The target is a carboxymuconolactone decarboxylase-like domain-containing protein from the leotiomyceta fungi, possibly a single domain of it. Its site is formed by several helices and neighbouring loops, where exposed hydrophobic side chains lie among charged ones.

Target sequence: MSRFPPIPPDQLTPEQKKGHDEMDYLAQKTFGSTFTMKNNEGALIGPFAPLLYTPSLASPWLDLSHKVIICPLLTPRERELACFAVLSRTKTAYTIYAHTSIAERLGLTATQISDALSGIVPTDLNERESVTYKFALQLVEMRGPMEAEKFEAAKAVLGREEVAAVMHTVGSFLYSSVLMNAADVPVPEKQ

Starting 65-residue minibinder: MTKLEQIKKLLDEMVEEFKKKYPNSTAKQRKKFQDKLEEEAYKIAGGEDEDEVEEILFQIYVFNL

Folding the sequences together gives this model.
Amino acid sequence: MSRFPPIPPDQLTPEQKKGHDEMDYLAQKTFGSTFTMKNNEGALIGPFAPLLYTPSLASPWLDLSHKVIICPLLTPRERELACFAVLSRTKTAYTIYAHTSIAERLGLTATQISDALSGIVPTDLNERESVTYKFALQLVEMRGPMEAEKFEAAKAVLGREEVAAVMHTVGSFLYSSVLMNAADVPVPEKQ
Amino acid sequence: MTKLEQIKKLLDEMVEEFKKKYPNSTAKQRKKFQDKLEEEAYKIAGGEDEDEVEEILFQIYVFNL
């Protein structure tokens, strides 16, 4: 059971309702029915549930998260590979569930997804995809300033702007991982 | 065919053409292409169905580029 239980819509305060409606609207437009974002009571689950306990942070979090997801500086596959690098270390159950569904739509194979979730650079990626995953894993693992050699190796392949986009992607998924792992957010019940 | 169906069809065709022309697209090419998708979609929409048009565009950005 989550330490921040999903809140049924009829139990939301006005400020919580505003955050709920904004998150519901934009997440639906962004992901459609690719994965489950509500329980049987219509309450938002995943990262959205703990955010409703700090409702003034929901809108800024939503805006940043959405802009990361649709950012043209990374391809969708590069974005998801960076996400899997984070998940290989955070083990965020809901995010693994949701982003496995996204990755399958993007043509990542079961073996590629398994390797990425294990901290292993998947095979049969192009150079930019492989470097993106490797750099994202280095970002997750770094303590203190990143070594210049690692940064320059990523920049040489991706360029400065794309490197910055990977940094934001990793940061965004680390942020939501803190929320969900501290809250012990479950995966949705399968039916 | 409805306006939304015409928009979806046009944008899907544009995405297929872009991927064929730029199989290893740069960030600059993708940004310019996203701007072009938006321009064409909203031109056909003519101020109607803006929420539905935005959803079509977001799905492309998330899953198709």
């Amino acid at each position: 059971m989550s330490r921040f239980p999903p809140i049924p819509p009829d139990q939301l305060t006005p400020e919580q309702k505003k955050g709920h409606d904004e998150m519901d609207y934009l997440a639906q437009k962004t992901f459609g029915s690719t994965f489950t974002m509500k329980n049987n009571e219509g309450a938002l689950i995943g990262p959205f549930a703990p955010l409703l306990y700090t409702p003034s942070l929901a809108s800024p979090w939503l805006d940043l998260s959405h802009k990361v997801i649709i950012c043209p500086l990374l391809t969708p596959r590069e974005r998801e590979l960076a996400c899997f690098a984070v998940l290989s270390r955070t083990k965020t159950a809901y995010t693994i569930y949701a982003h496995t569904s996204i990755a399958e739509r993007l043509g990542l194979t079961a073996t590629q997804i398994s390797d990425a979730l294990s901290g292993i650079v998947p095979t049969d990626l192009n150079e930019r995809e492989s470097v993106t995953y490797k750099f994202a894993l280095q970002l997750v693992e770094m303590r203190g300033p990143m070594e210049a050699e690692k940064f320059e190796a990523a920049k040489a392949v991706l360029g400065r702007e794309e490197v910055a986009a990977v940094m934001h992607t990793v940061g965004s998924f680390l942020y939501s991982s803190v929320l969900m792992n501290a809250a012990d957010v479950p995966v949705p019940e399968k039916q | 065919m409805t306006k939304l169906e015409q928009i979806k069809k046009l944008l899907d065709e544009m995405v297929e053409e872009f991927k064929k022309k730029y199989p290893n697209s740069t960030a600059k090419q993708r940004k310019k292409f996203q701007d072009k998708l938006e321009e064409e979609a909203y031109k056909i929409a003519g101020g109607e169905d803006e929420d539905e048009v935005e959803e079509i565009l977001f799905q492309i950005y998330v899953f198709n580029l």

All structures and binding effects described here are computed, not measured.

Initially, binder helix 2 rests A27, R30, K31 and Q34 against the target loop at P72–T75. On binder helix 3, D51, E54 and E55 gather around target K29. Further along, binder F58, Y61, V62 and F63 meet a largely hydrophobic surface that includes target L26, F31, I69, I70 and I102. Each design adds mutations to the running best, which begins as this starting binder.

Design 1 combines R30W, Q34R, Q59N and F63M, for a large predicted loss. Binder R30 donates hydrogen bonds to the backbone of target P72 and L73; tryptophan only leans on P72 and P76. N59 gives up the bonds to the target K29 and T30 backbone, while M63 keeps phenylalanine's partners. A new bond from R34 to the target I70 backbone apparently cannot compensate.

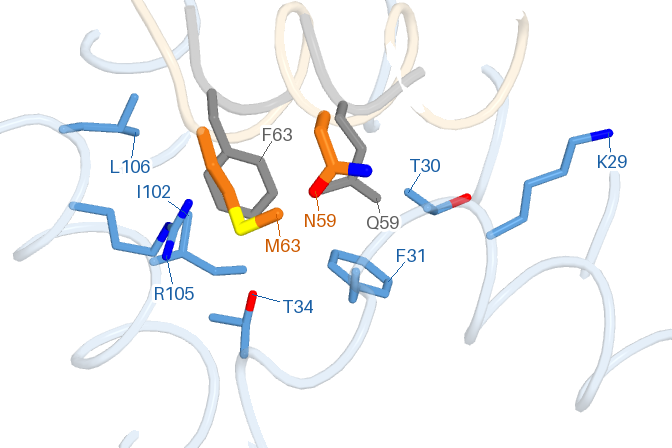
F63M and Q59N near target K29, T30, F31 and I102, with old side chains gray, new ones orange and target residues blue. The close-ups each come from a single predicted structure, whose polar contacts are dashed; the text counts only contacts that most of the models share.

With R30E, Q34E, F58M and V62I, design 2 ranks far lower. It has no reliable placement on the target, so new contacts cannot be read. Glutamate cannot donate the hydrogen bonds that R30 makes, and binder position 58 loses the ring lying against target L26, K29 and H66. Either could matter.

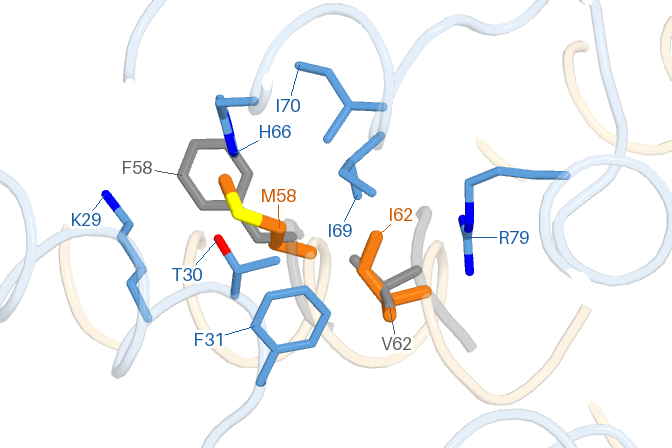
V62I and F58M beside target K29, T30, F31, H66 and I69.

Design 3 makes K31I, E55Q, Y61F and V62A. Computed binding goes up, and it becomes the running best. Binder I31 still touches target P72, Q55 touches K29 and F61 touches I70. Alanine sheds valine's contacts with target T30, F31 and I69 but keeps the backbone hydrogen bond to R79. Binder D51 now also leans on target Y25, and F63 reaches L106. A smaller residue at 62 may let the helix settle, and I31 and F61 suit their nonpolar partners, but no mutation is isolated.

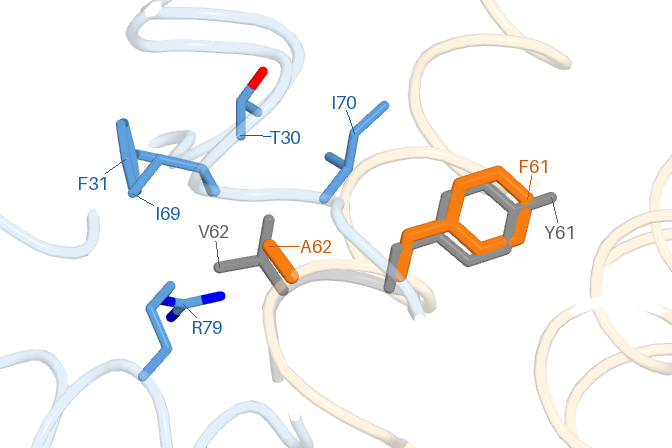
V62A and Y61F with target T30, F31, I69, I70 and R79.

R30F, Q34N, F61I and A62K, in design 4, are predicted to impair binding severely. The binding arrangement is uncertain. Phenylalanine cannot reproduce R30's bonds to the target loop, and lysine at binder position 62 would bring a long, positive side chain near target R79.

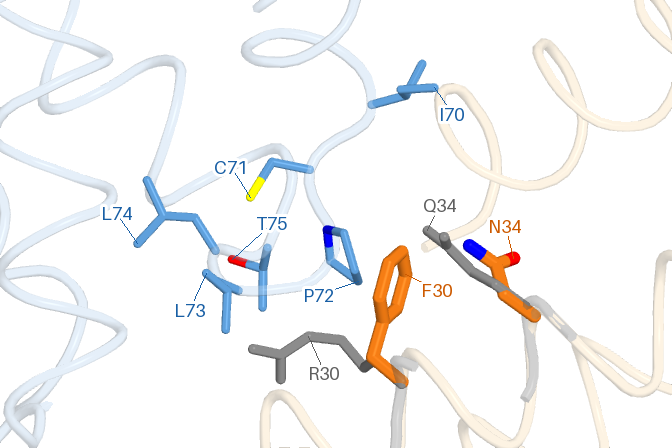
R30F and Q34N, laid onto the earlier design's pose, beside target I70 and P72–T75.

Design 5 carries A27V, F61Q, F63L and L65M and is far inferior by the score. Binder V27 still meets target L73, but Q61 only grazes I70, and L63 no longer reaches T34 or L106. The R30 bond to target L73 and the D51 salt bridge to target K29 also disappear. Replacing both rings plausibly leaves the hydrophobic surface poorly covered.

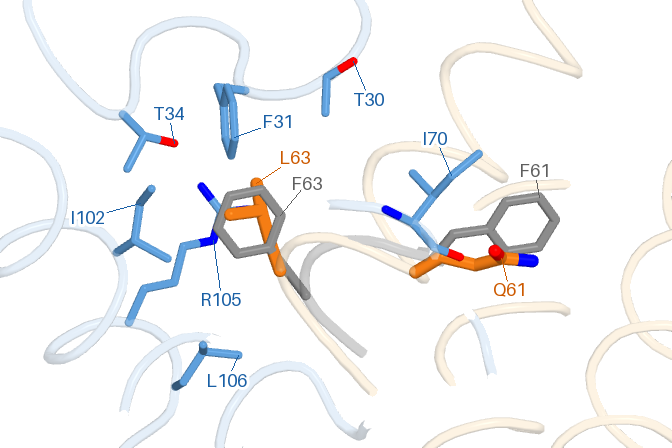
F63L and F61Q among target F31, T34, I70, I102 and L106.

For design 6, E54S, Q59N and L65F give a predicted loss. Binder S54 hydrogen-bonds to target K29 in place of a salt bridge, and D51 loses its bridge too. N59 gains a bond to that lysine's backbone, F65 stays peripheral, and F58 shifts from target L26 toward T30, F31 and I69. Weaker charge pairing may contribute.

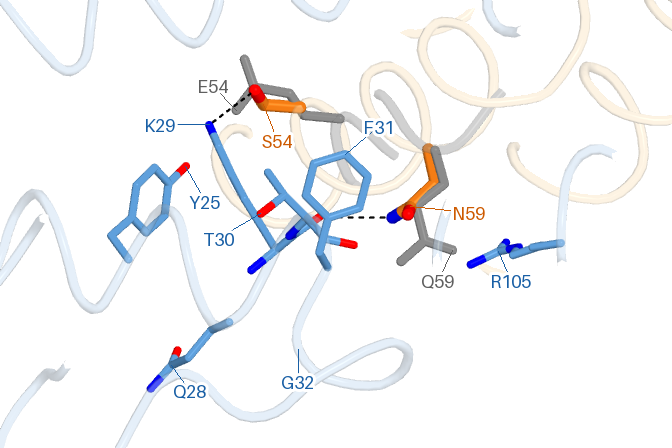
Q59N and E54S around target Y25, K29 and T30.

Design 7 introduces R30Y, Q34R, D51S and L65A, and computed binding goes down sharply. Binder Y30 touches target P72 without arginine's backbone bonds. S51 hydrogen-bonds to target K29 but loses the salt bridge and the hold on Y25. As in design 1, R34 bonds to target I70 without making up for the other changes.

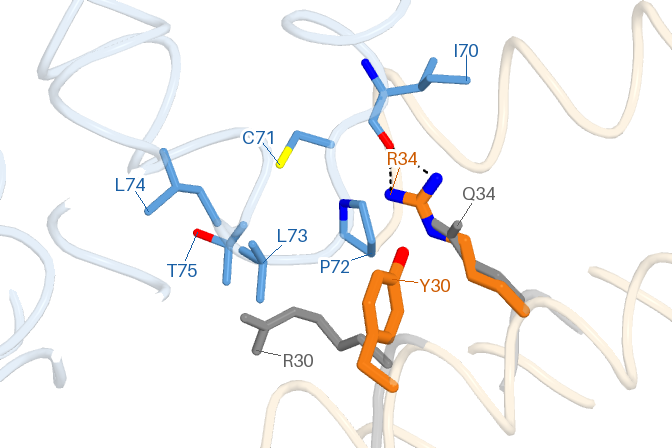
R30Y and Q34R along target I70 and P72–T75.

I31L, Q59E, F61M and F63Q put design 8 far lower in the ranking. No dependable complex emerges. One likely cost is polar glutamine at binder position 63, where phenylalanine fits among target F31, I102 and L106; the ring against target I70 is also removed.

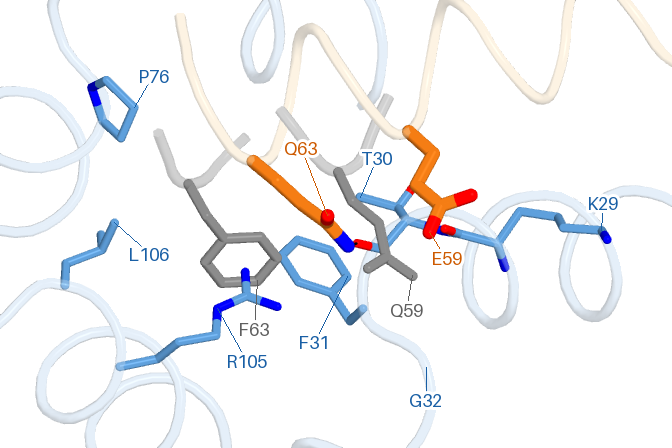
F63Q and Q59E near target K29, F31, R105 and L106.

Design 9, with E54N, F61I and L65K, shows a large predicted loss. Binder N54 touches target K29 but cannot form a salt bridge. I61 retains target I70, and K65 merely brushes L106. The neighbouring rings rearrange: F58 trades target L26 for T30 and I69, and F63 leaves T34 and L106. Helix 3 may sit less well, despite a new Q59 bond to the target T30 backbone.

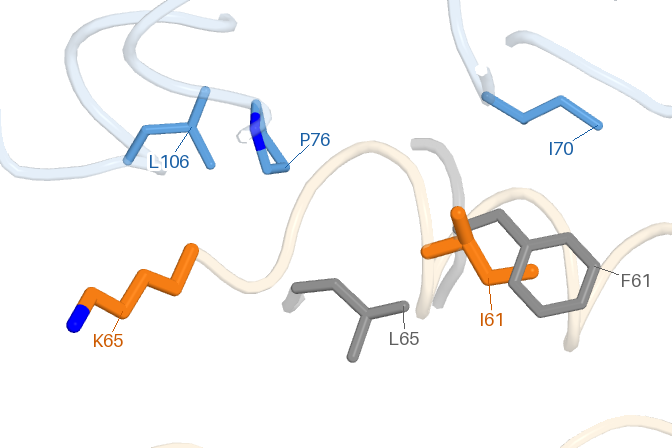
F61I and L65K with target I70, P76 and L106.

Design 10 brings R30H, E54G, A62M and F63L and is predicted to impair binding greatly. Its position on the target is unresolved. Histidine lacks arginine's reach, glycine removes the salt bridge to target K29 and tends to destabilize helices, and methionine may crowd the space around binder position 62.

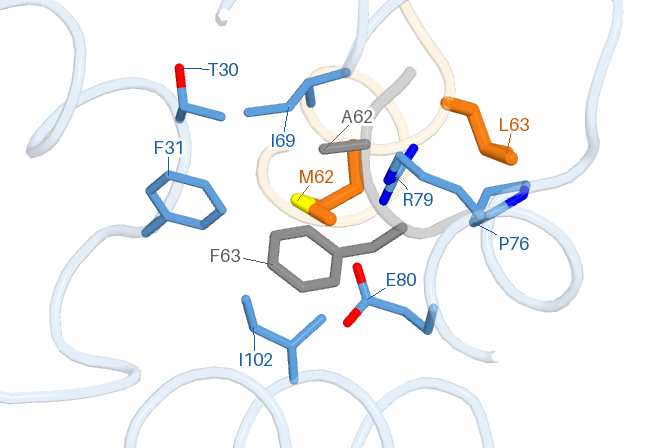
A62M and F63L near target T30, F31, I69, R79 and I102.

After R30F, E54L, Q55R and F58V, design 11 is much inferior by the score. Again there is no trustworthy arrangement to inspect. Besides losing R30, the binder swaps an acid for a hydrophobe and adds a positive charge beside target K29. Valine is probably too short to span target L26 and H66 as F58 does.

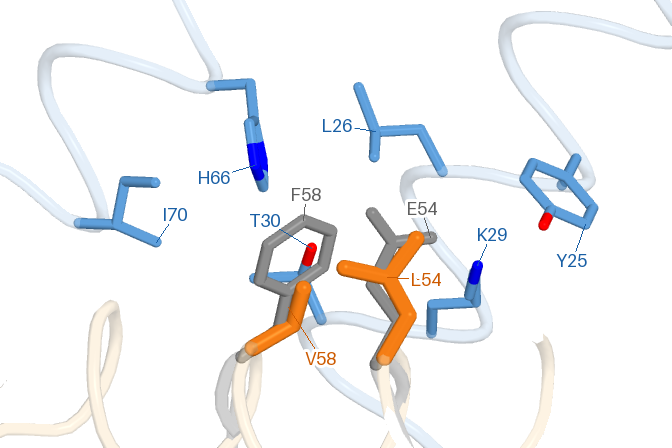
F58V and E54L, laid onto the earlier design's pose, near target Y25, L26, K29 and H66.

Design 12 makes E54P, Q55P, F58M and A62V, and computed binding goes down steeply. Binder P54 has no lasting contact, M58 moves from target L26 and K29 toward I70, and D51 loses Y25 and its K29 salt bridge. V62 regains its original contacts. Consecutive prolines probably distort helix 3, so this result says little about valine alone.

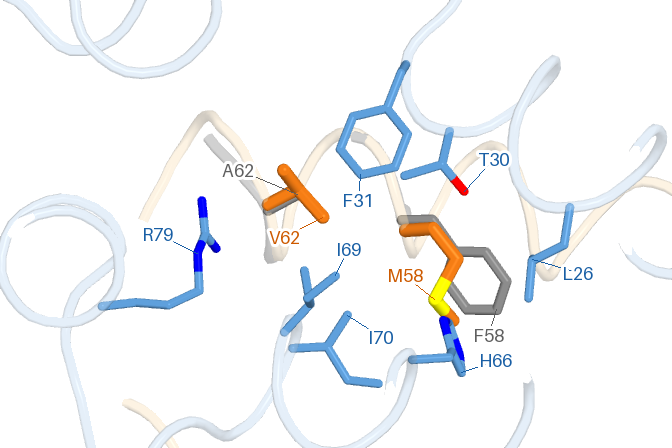
A62V and F58M among target L26, T30, F31, H66, I69 and I70.

N24Q, A27S and L65M give design 13 a predicted gain, making it the running best. Binder S27 keeps alanine's contact with target L73 and adds hydrogen bonds to the L73 backbone and to E162. M65 settles against target P76, Q24 remains marginal at N126, and F63 lets go of T34. The small hydroxyl looks well suited to this polar edge, though the three mutations share the credit.

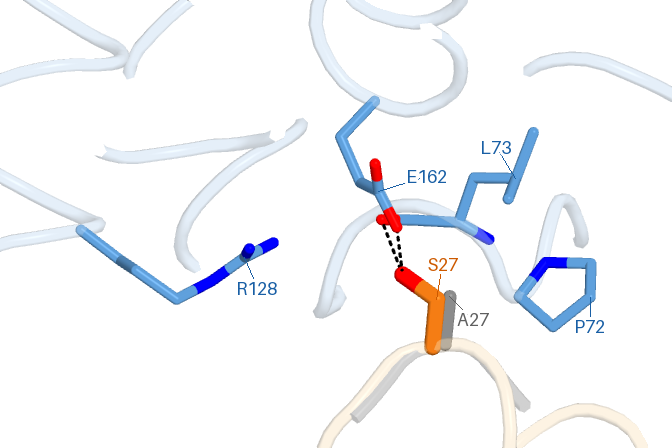
A27S with target P72, L73, R128 and E162.

Design 14 tries F33L, D51E and N64S and ranks about level, so design 13 stays. Binder E51 still rests on target Y25 but drops aspartate's hydrogen bonds to Y25 and K29. Binder Q34 gains one to the target I70 backbone, perhaps offsetting this. Neither L33 nor S64 holds a steady contact.

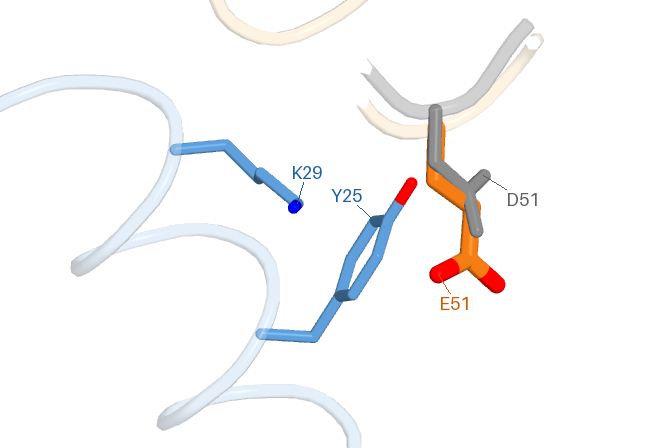
D51E beside target Y25 and K29.

With Q34M, D51N, Q55R and F61R, design 15 suffers a large predicted loss. Binder M34 leaves target P72, N51 keeps only its hydrogen bond to Y25, and M65 leaves P76. Both arginines retain their predecessors' partners, but R55 sets a positive charge against target K29 and R61 sets one against hydrophobic I70, which is probably unfavorable.

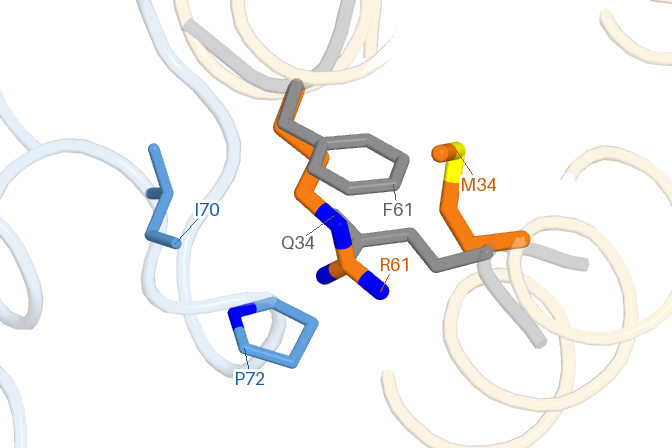
F61R and Q34M with target I70 and P72.

Design 16 contains D51Y, Q59H, F61W and A62D and ranks much lower. The model cannot place it with confidence. Aspartate at binder position 62 could be near target R79, but would also face nonpolar F31 and I69. The larger rings at 51 and 61 may add crowding.

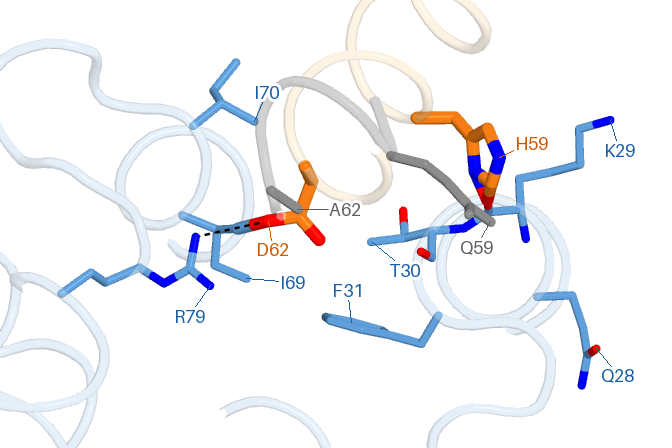
A62D and Q59H near target K29, T30, F31, I69 and R79.

In design 17, K36E, A45S, E50I and D51E are predicted to improve binding, and it takes over as the running best. Binder positions 36, 45 and 50 have no steady target contact before or after. E51 and Q34 behave as in design 14, while Q55 now hydrogen-bonds to target K29 and F58 adds T30. Since D51E also appears in that level result, the other mutations may help indirectly; their own contacts do not explain the gain.

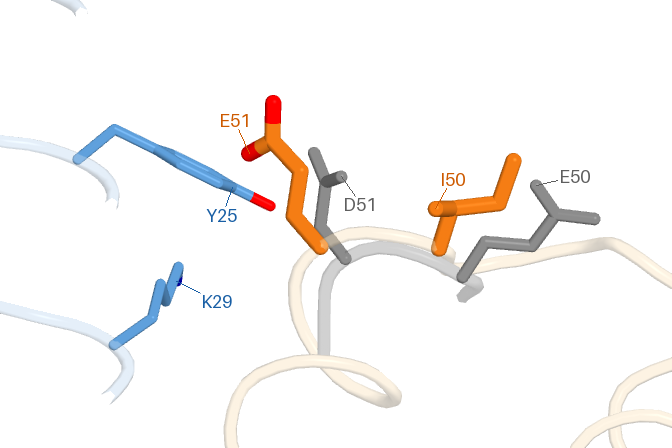
D51E and E50I near target Y25 and K29.

Design 18 applies Q24R, I31T, E54D and Q55I and is inferior by the score. In the running best, binder E54 hydrogen-bonds to target Y25; the shorter aspartate loses this. I55 touches target Y25, K29 and T30 but cannot make glutamine's hydrogen bond, and F58 slides from K29 toward F31, I69 and I70. T31 keeps target P72, and R24 makes no steady contact. Added nonpolar contact seemingly does not replace the polar bonds.

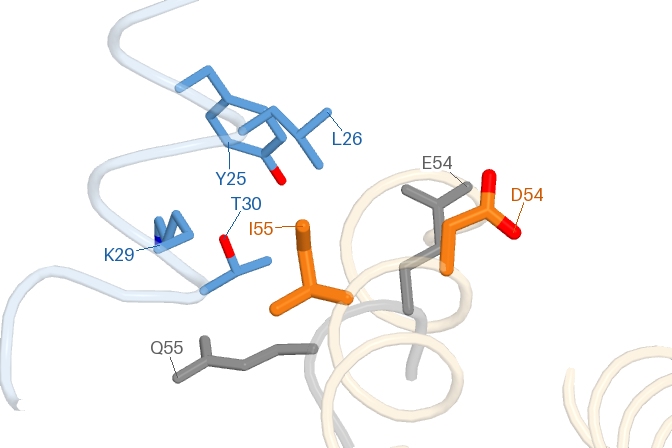
Q55I and E54D around target Y25, L26, K29 and T30.

The overall best is design 17, which accumulates the mutations of designs 3, 13 and 17. It ranks far higher than the start, and its predicted interface is confident.

Final sequence: MTKLEQIKKLLDEMVEEFKKKYPQSTSKQRIKFQDELEEEAYKISGGEDIEEVEQILFQIFAFNM

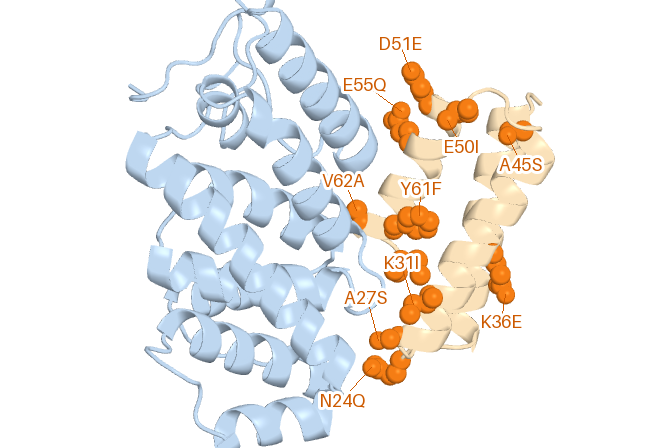
The final complex, with the target pale blue, the binder pale orange and side chains that differ from the start as orange spheres.

The predictions favor a binder that joins a hydrogen-bonded grip on the target loop to an aromatic face on helix 3, although grouped mutations make each single preference an inference. At the loop, they favor arginine at binder position 30 for the backbone of target P72 and L73, despite the nearby positive R128; every design replacing it ranks far lower. Around it, they favor a small hydroxyl at 27 for target L73 and E162, isoleucine at 31 against P72, and glutamine at 34 for P72 and the I70 backbone.

On helix 3, the favored pattern is phenylalanine at binder position 58 over target L26, K29, T30 and H66, at 61 over I70, and at 63 among F31, I102, R105 and L106. Alanine at 62 leaves room while its backbone bonds to target R79. Binder Q59 bonds to target R105, and M65 covers P76. Near target Y25 and K29, the predictions favor an acid at binder position 51 and long polar side chains such as E54 and Q55. They disfavor prolines within this helix, positive charges facing target K29 or I70, bulky or charged residues at 62, and loss of the three aromatic rings.